The target was transcription elongation factor GreA from unclassified Candidatus Saccharibacteria, possibly just one domain of the protein.

Target sequence: MQGSNNIYLTPTGFQNLKAKCNRLYKERIALGRELEAVKEPGRQVENHSYTVARNRALQIETHMEQINHTLQNAVLIKKPKQKHTVKHGSTVKLKNGHDIKQFTLAGSVEADPTNGYLSDQSPVGKQLLDARVGDTVYIGNGKVAAYTVLSIG

Starting binder, a 64-residue minibinder with three helices: GKSVEELKKEVRELAKEIRKEQGIYSSDRVEEFLEKLDKNEDMSEEKKIKKLEELIETMKLMLP

In silico complex, binder last:
């Protein structure tokens, strides 16, 4: 759902998306010249190479639209001054018995499980926002696990 | 237990579900992680399994 919800991004993430959009634009222009060159002989050019290039151009256009939507709705993450509640950019430790996990709360676009960046749109991420040390977050609607906020950094 | 290849398959399935839920920005990171894991000849199979299991647990926290 593409409502008016804020899309939280780090300043670096914002600049990276702008750079990616510019690279896609340049690729789109190059594909447009390639497609026009094939059309000039006056024949229908529905061979495999033309179809691949046309599909790539459509993918680029869709991707650029998604990036522009993200950039238009972006709210830049600032490092929180206070550490009493979880905010975007906060690093949290979660505990379930002896199992301790560490995450940083991020916007959905920058979510990255390999680096511990947890989406603010995930069920766990939604519960973490504004949480305090000692609060509990639940996985699988309580059917899988419960984690307690151990610390906020 | 599960093999490295079985765990990689599970990671890819979870990545597909996460992309559906949260967008496309993070998908290349998962494939980069898997590629680096494959290229690491100094890491034992047991250590690779452990790293994949830890990643799967983290990815499950990102889903409903």
């Amino acid at each position: 759902m593409q409502g008016s919800n804020n899309i939280y991004l780090t300043p670096t993430g914002f600049q990276n998306l702008k750079a990616k959009c510019n690279r896609l634009y340049k690729e789109r222009i190059a594909l447009g010249r390639e497609l026009e060159a094939v059309k000039e002989p006056g024949r229908q050019v529905e061979n495999h190479s033309y179809t691949v290039a046309r599909n790539r151009a459509l993918q680029i256009e869709t991707h650029m639209e998604q990036i522009n939507h993200t950039l238009q709705n972006a709210v830049l993450i600032k490092k929180p001054k206070q550490k009493h509640t979880v905010k975007h950019g906060s690093t949290v430790k979660l505990k379930n018995g002896h199992d301790i996990k560490q995450f940083t709360l991020a916007g959905s676009v920058e979510a990255d499980p390999t680096n511990g960046y947890l989406s603010d749109q995930s069920p766990v991420g939604k519960q973490l926002l504004d949480a305090r040390v000692g609060d509990t977050v639940y996985i699988g609607n309580g059917k899988v696990a419960a984690y307690t906020v151990l610390s906020i950094g | 237990g599960k093999s490295v290849e079985e765990l990689k398959k599970e990671v890819r399935e979870l990545a597909k579900e996460i992309r559906k839920e949260q967008g496309i920005y993070s998908s290349d990171r998962v494939e980069e992680f898997l590629e680096k894991l494959d290229k690491n000849e100094d890491m034992s199979e047991e250590k690779k399994i452990k790293k994949l299991e830890e990643l799967i647990e983290t990815m499950k926290l990102m889903l409903p």

The site centered on a target loop containing D112, P113 and T114, with strand residues K101, F103, L118, S119 and I139 also involved. The binder's third helix supplied most of the starting contacts. Nothing was measured at the bench: all structures and outcomes here were computed. Each step put mutations into the incumbent, the best binder up to that point, and was judged against it.

I'd call the first step, Q22F with S26A, neutral for predicted binding. At the end of helix 1, Q22 had hydrogen-bonded to target S119, whereas F22 lay against target Q121. In helix 2, A26 grazed target A111, where the serine had held no lasting contact. The new packing may simply have offset the lost bond, and the starting design stayed.

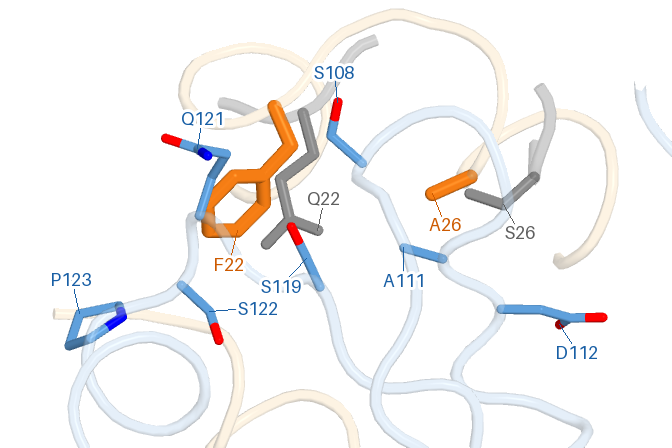
Q22F and S26A near target A111, S119 and Q121, with old side chains gray, new ones orange and target residues blue. The close-ups each come from a single predicted structure, whose polar contacts are dashed; only those that persist from model to model count as bonds in the text.

Following Q22Y and L61I, the binder was predicted to hold the target more tightly. Y22 gave up the S119 hydrogen bond to rest on target Q121 and S122. In helix 3, I61 kept the leucine's contacts with target K101, F103 and I139 and added V124, although binder T58 left F103. The branched isoleucine may have fitted this largely nonpolar patch better, but the two contributions could not be separated. Both mutations entered the incumbent.

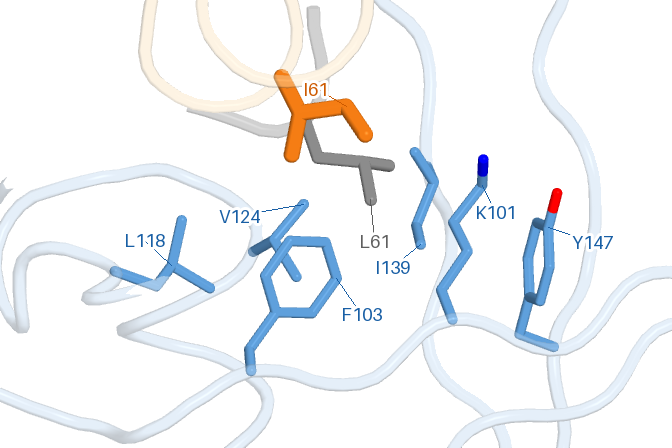
L61I among target K101, F103, V124 and I139.

Upon Y25F and S26A, the modelled complex formed more readily. Y25, in helix 2, had touched target V109; without the hydroxyl, F25 also reached L17 and I67, plausibly settling further into these aliphatic side chains. A26 brushed target A111 and P113, while binder Y22 picked up S119 and M62 picked up L118. Both mutations were carried forward.

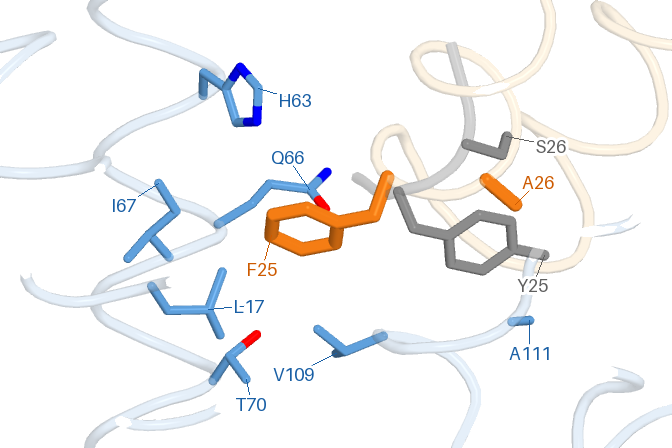
Y25F and S26A with target L17, I67, V109 and A111.

I'd call A26M with E57D a heavy loser for predicted binding. M26 made fuller contact with target A111, D112 and P113, but D57, a methylene shorter than glutamate, lost helix 3's salt bridge to target K101. Binder I24 also left target H63. Either the missing ion pair or crowding at the loop could have been responsible.

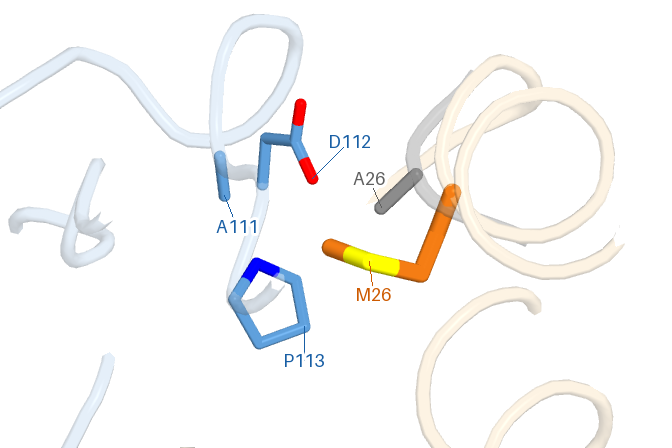
A26M beside target A111, D112 and P113.

Following F25A and F33R, the binder was expected to bind far less tightly. Alanine gave up the ring's contacts with target L17, I67 and V109. R33, in helix 2, still lay on target T114 and added a hydrogen bond to its backbone. Binder Y22 traded target Q121 for A111, and I24 lost H63. The new bond apparently could not make up for the vacated space.

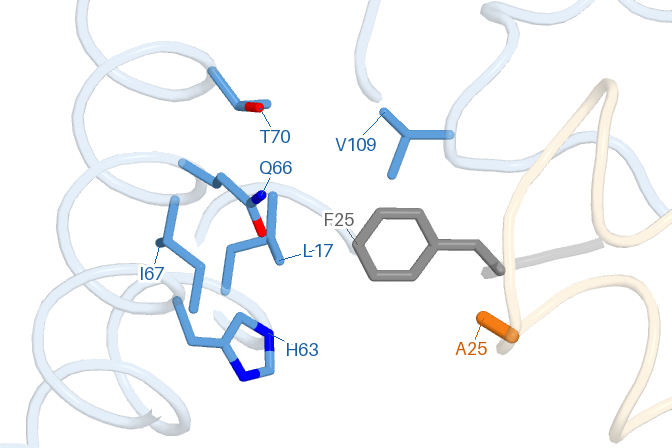
F25A facing target L17, I67 and V109.

Upon F25M and L55A, the computed complex formed less readily. M25 retained target L17 and V109 but missed I67. In helix 3, A55 only skimmed target P113 and T114, which the leucine had covered. Thinner packing at both places was the likely cost.

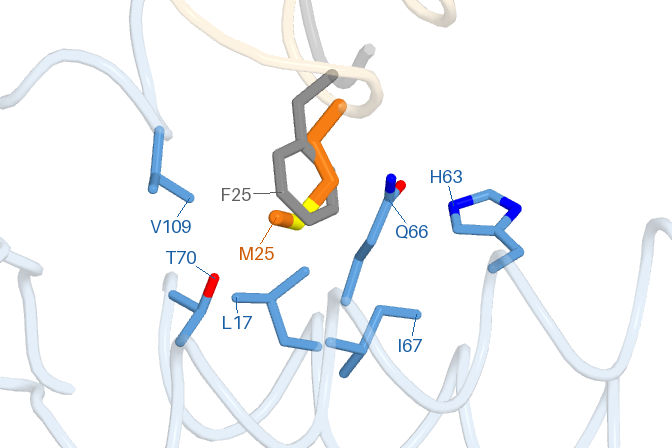
F25M near target L17, I67 and V109.

I'd call V30I with M62R a severe loser for predicted binding. V30 in helix 2 and M62 in helix 3 had both rested on target P113, with M62 also on L118. The variant could not be placed reliably, so its contacts were unknown. Extra bulk and a charge beside the proline might both have been unwelcome.

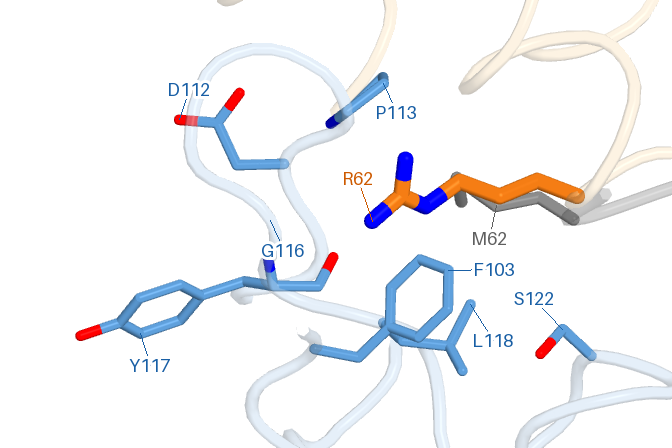
M62R near target F103, P113 and L118.

Following Y22E and F25K, predicted binding was much weaker. Neither charged side chain kept a stable contact, leaving target S119, Q121 and S122 without the tyrosine and L17, I67 and V109 without the phenylalanine. The binder shifted, gaining contacts from A26 to target P113 and T58 to F103, but losing those from I24 to H63 and E57 to K101. Removing both rings probably loosened its seating.

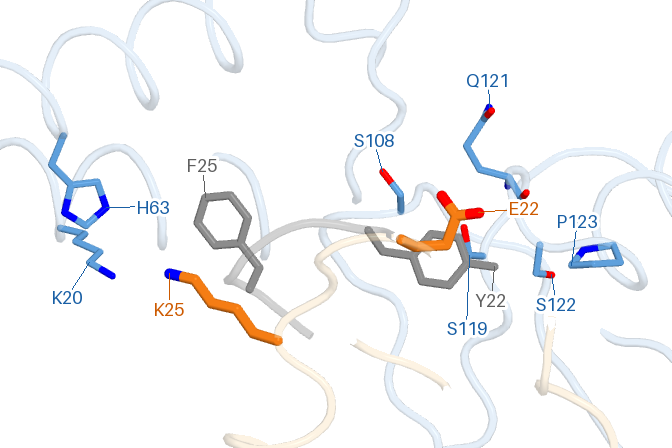
Y22E and F25K with target K20, H63, S119, Q121 and S122.

Upon I24M and R29M, both in helix 2, the modelled complex formed far less readily. M24 lay on target Q66 and I67 instead of H63. R29 had hydrogen-bonded to the backbone of target V109 and A111 while lying along E110 and D112; M29 kept only the D112 contact. Methionine has no side-chain donor for backbone carbonyls, which may explain much of the drop.

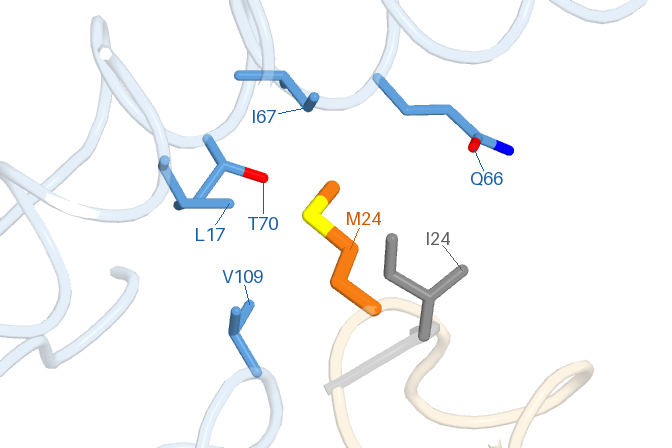
I24M near target Q66 and I67, with the old binder laid onto the new pose.

I'd call Y22F with L55F a major loser for predicted binding. Y22 had lain along target S119, Q121 and S122, and L55 on P113 and T114, but the variant yielded no trustworthy pose to compare. F22 had been tolerated earlier, in a different background, so I suspected the larger ring at 55.

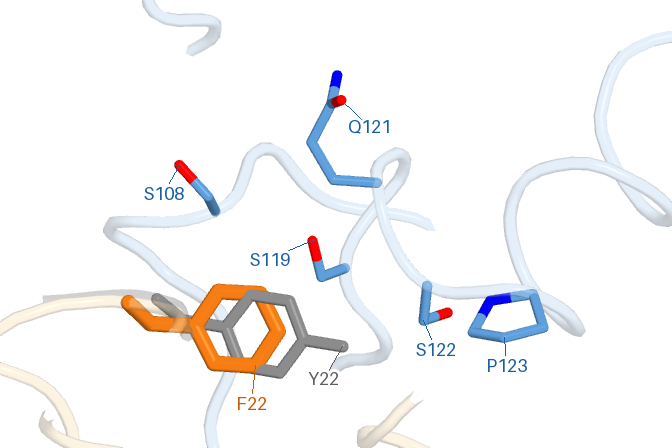
Y22F near target S119, Q121 and S122.

Following Y22E and P64E, the binder was expected to grip the target far less tightly. E22 hydrogen-bonded to target S119 but lacked the ring's packing. At the binder's C-terminus, E64 touched target G140, replacing the proline's backbone hydrogen bond to N141. Binder I61 lost target V124, and M62 gained D112. A hydrogen bond seemed a poor substitute for the tyrosine, though the tail change may also have hurt.

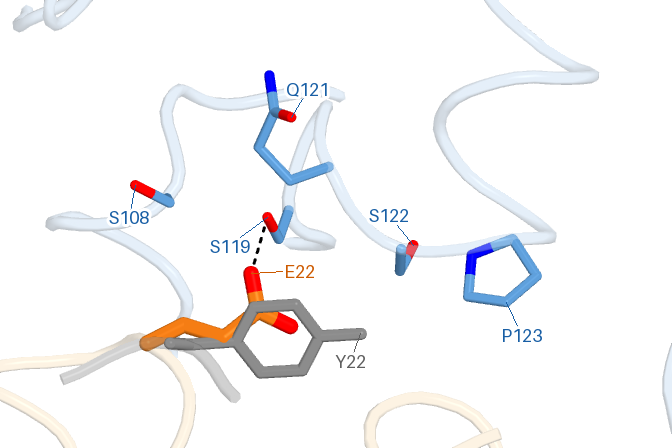
Y22E beside target S119, Q121 and S122.

Upon I61W and P64Y, the computed complex formed about as readily. W61 kept the isoleucine's partners and extended to target L94 and Y147. Y64 lost the backbone bond to target N141 and only grazed P123 and G140. The patch evidently had room for a large ring, but the pair brought no clear gain and was not kept.

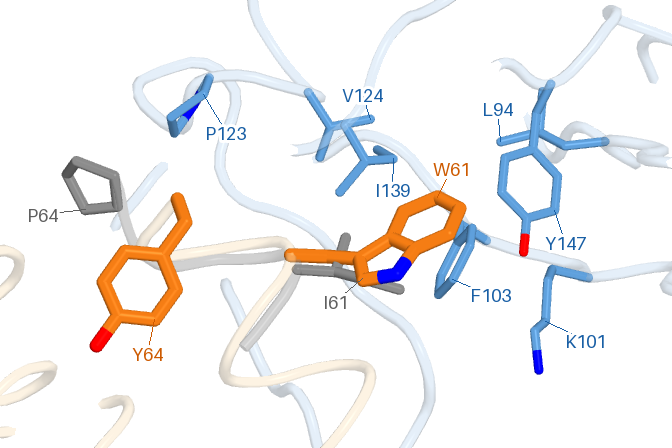
I61W and P64Y with target L94, F103, P123, V124, I139 and Y147.

I'd call K16E with I24L a loser for predicted binding. Position 16, in helix 1, made no lasting target contact with either charge. L24 touched target Q66 instead of H63. Losing the histidine contact may have mattered, but so small an exchange did not clearly explain the result.

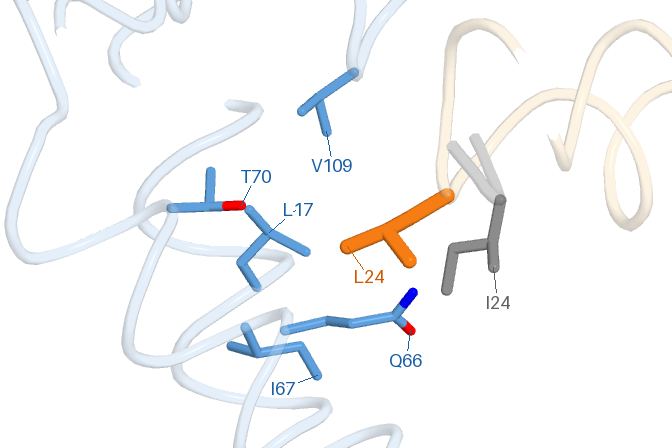
I24L near target Q66 and I67, with the old binder superposed on the new pose.

Following R19N and F25I, predicted binding fell sharply. Neither residue at position 19, in helix 1, held a target contact. I25 touched target V109 and E110 but left L17 and I67, and binder I24 lost H63. The shorter, branched side chain probably could not span the gap to the target's helices.

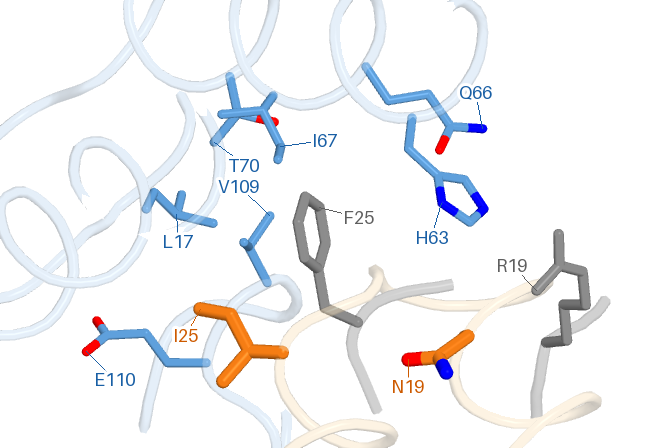
F25I and R19N, with target L17, I67, V109 and E110.

Upon I24F and F25E, the modelled complex formed more readily. Where I24 had touched only target H63, F24 spread along Q59, T62, H63 and Q66, and its backbone hydrogen-bonded to Q66. E25 lost target I67 but still lay against L17 and V109, adding a salt bridge to K20 and a hydrogen bond to H63. Position 25 thus did not strictly need a ring: glutamate could use the polar rim of the patch, where lysine had found no partner. It may have depended on F24, since neither was tried alone. This pair joined the incumbent.

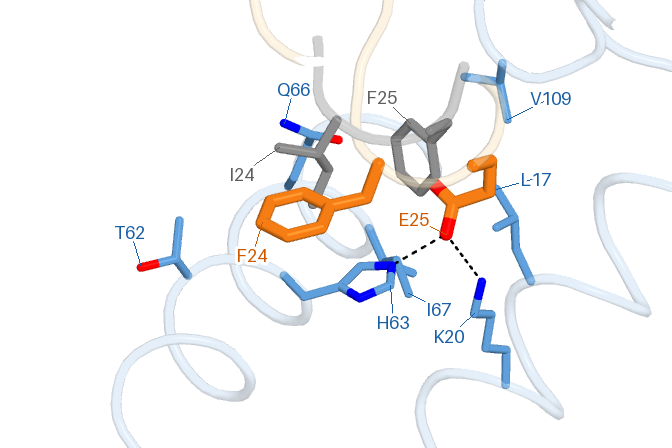
F25E and I24F with target L17, K20, T62, H63, Q66 and V109.

I'd call Y22W with E57D a loser for predicted binding. W22 kept target S119 and S122 but lost the tyrosine's contacts with S108 and Q121. D57 again failed to pair with target K101. That recurring loss suggested glutamate's length mattered, although the indole's fit could also have contributed.

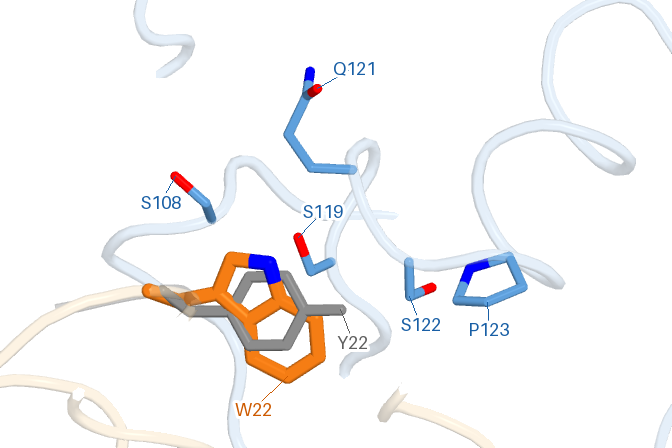
Y22W near target S108, S119, Q121 and S122.

Following R19N and L55F, the binder was predicted to bind much less tightly. N19 lost the arginine's faint contact with target Q59, while F55 covered P113 and T114 as the leucine had. Farther away, binder F24 slid onto target I67, losing Q59, T62 and its backbone bond to Q66. The bulkier ring at 55 may have tilted the binder, but each mutation had already appeared in another poorly scoring pair, so neither could be cleared.

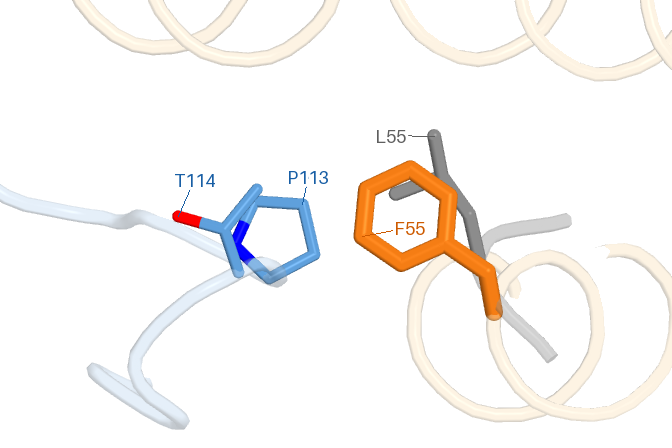
L55F against target P113 and T114.

The best design overall came from the I24F and F25E step and also carried Q22Y, S26A and L61I. Its predicted binding was far better than the starting design's, with a confidently modelled interface.

Final sequence: GKSVEELKKEVRELAKEIRKEYGFEASDRVEEFLEKLDKNEDMSEEKKIKKLEELIETMKIMLP

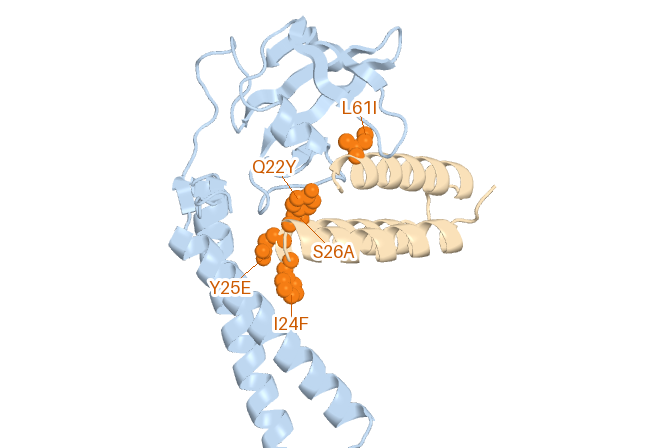
The final complex, with the target pale blue, the binder pale orange and side chains that differ from the start as orange spheres.

Taken together, and allowing that mutations always came in pairs, the predictions favored a nonpolar cover over target P113 and T114, built from binder V30, F33, L55, T58, M59 and M62. Beside it they favored a small residue at 26 against target A111, and arginine at 29 to bond with the loop's backbone. The target's strands suited a hydrophobic residue at binder 61, where isoleucine was kept and tryptophan tolerated, and a glutamate at 57 long enough to reach K101. Tyrosine at 22 was preferred along target S108, S119, Q121 and S122. Against the target's helices, the best predicted combination was phenylalanine at 24 with glutamate at 25, which paired with K20 and H63; next to isoleucine at 24, phenylalanine had done best at 25.

The predictions disfavored pairs that added bulk or charge around target P113, shrank binder 55, removed the arginine at 19 or 29, or shortened 57 to aspartate. The same held for pairs with glutamate or tryptophan at 22, leucine or methionine at 24, and alanine, methionine, isoleucine or lysine at 25.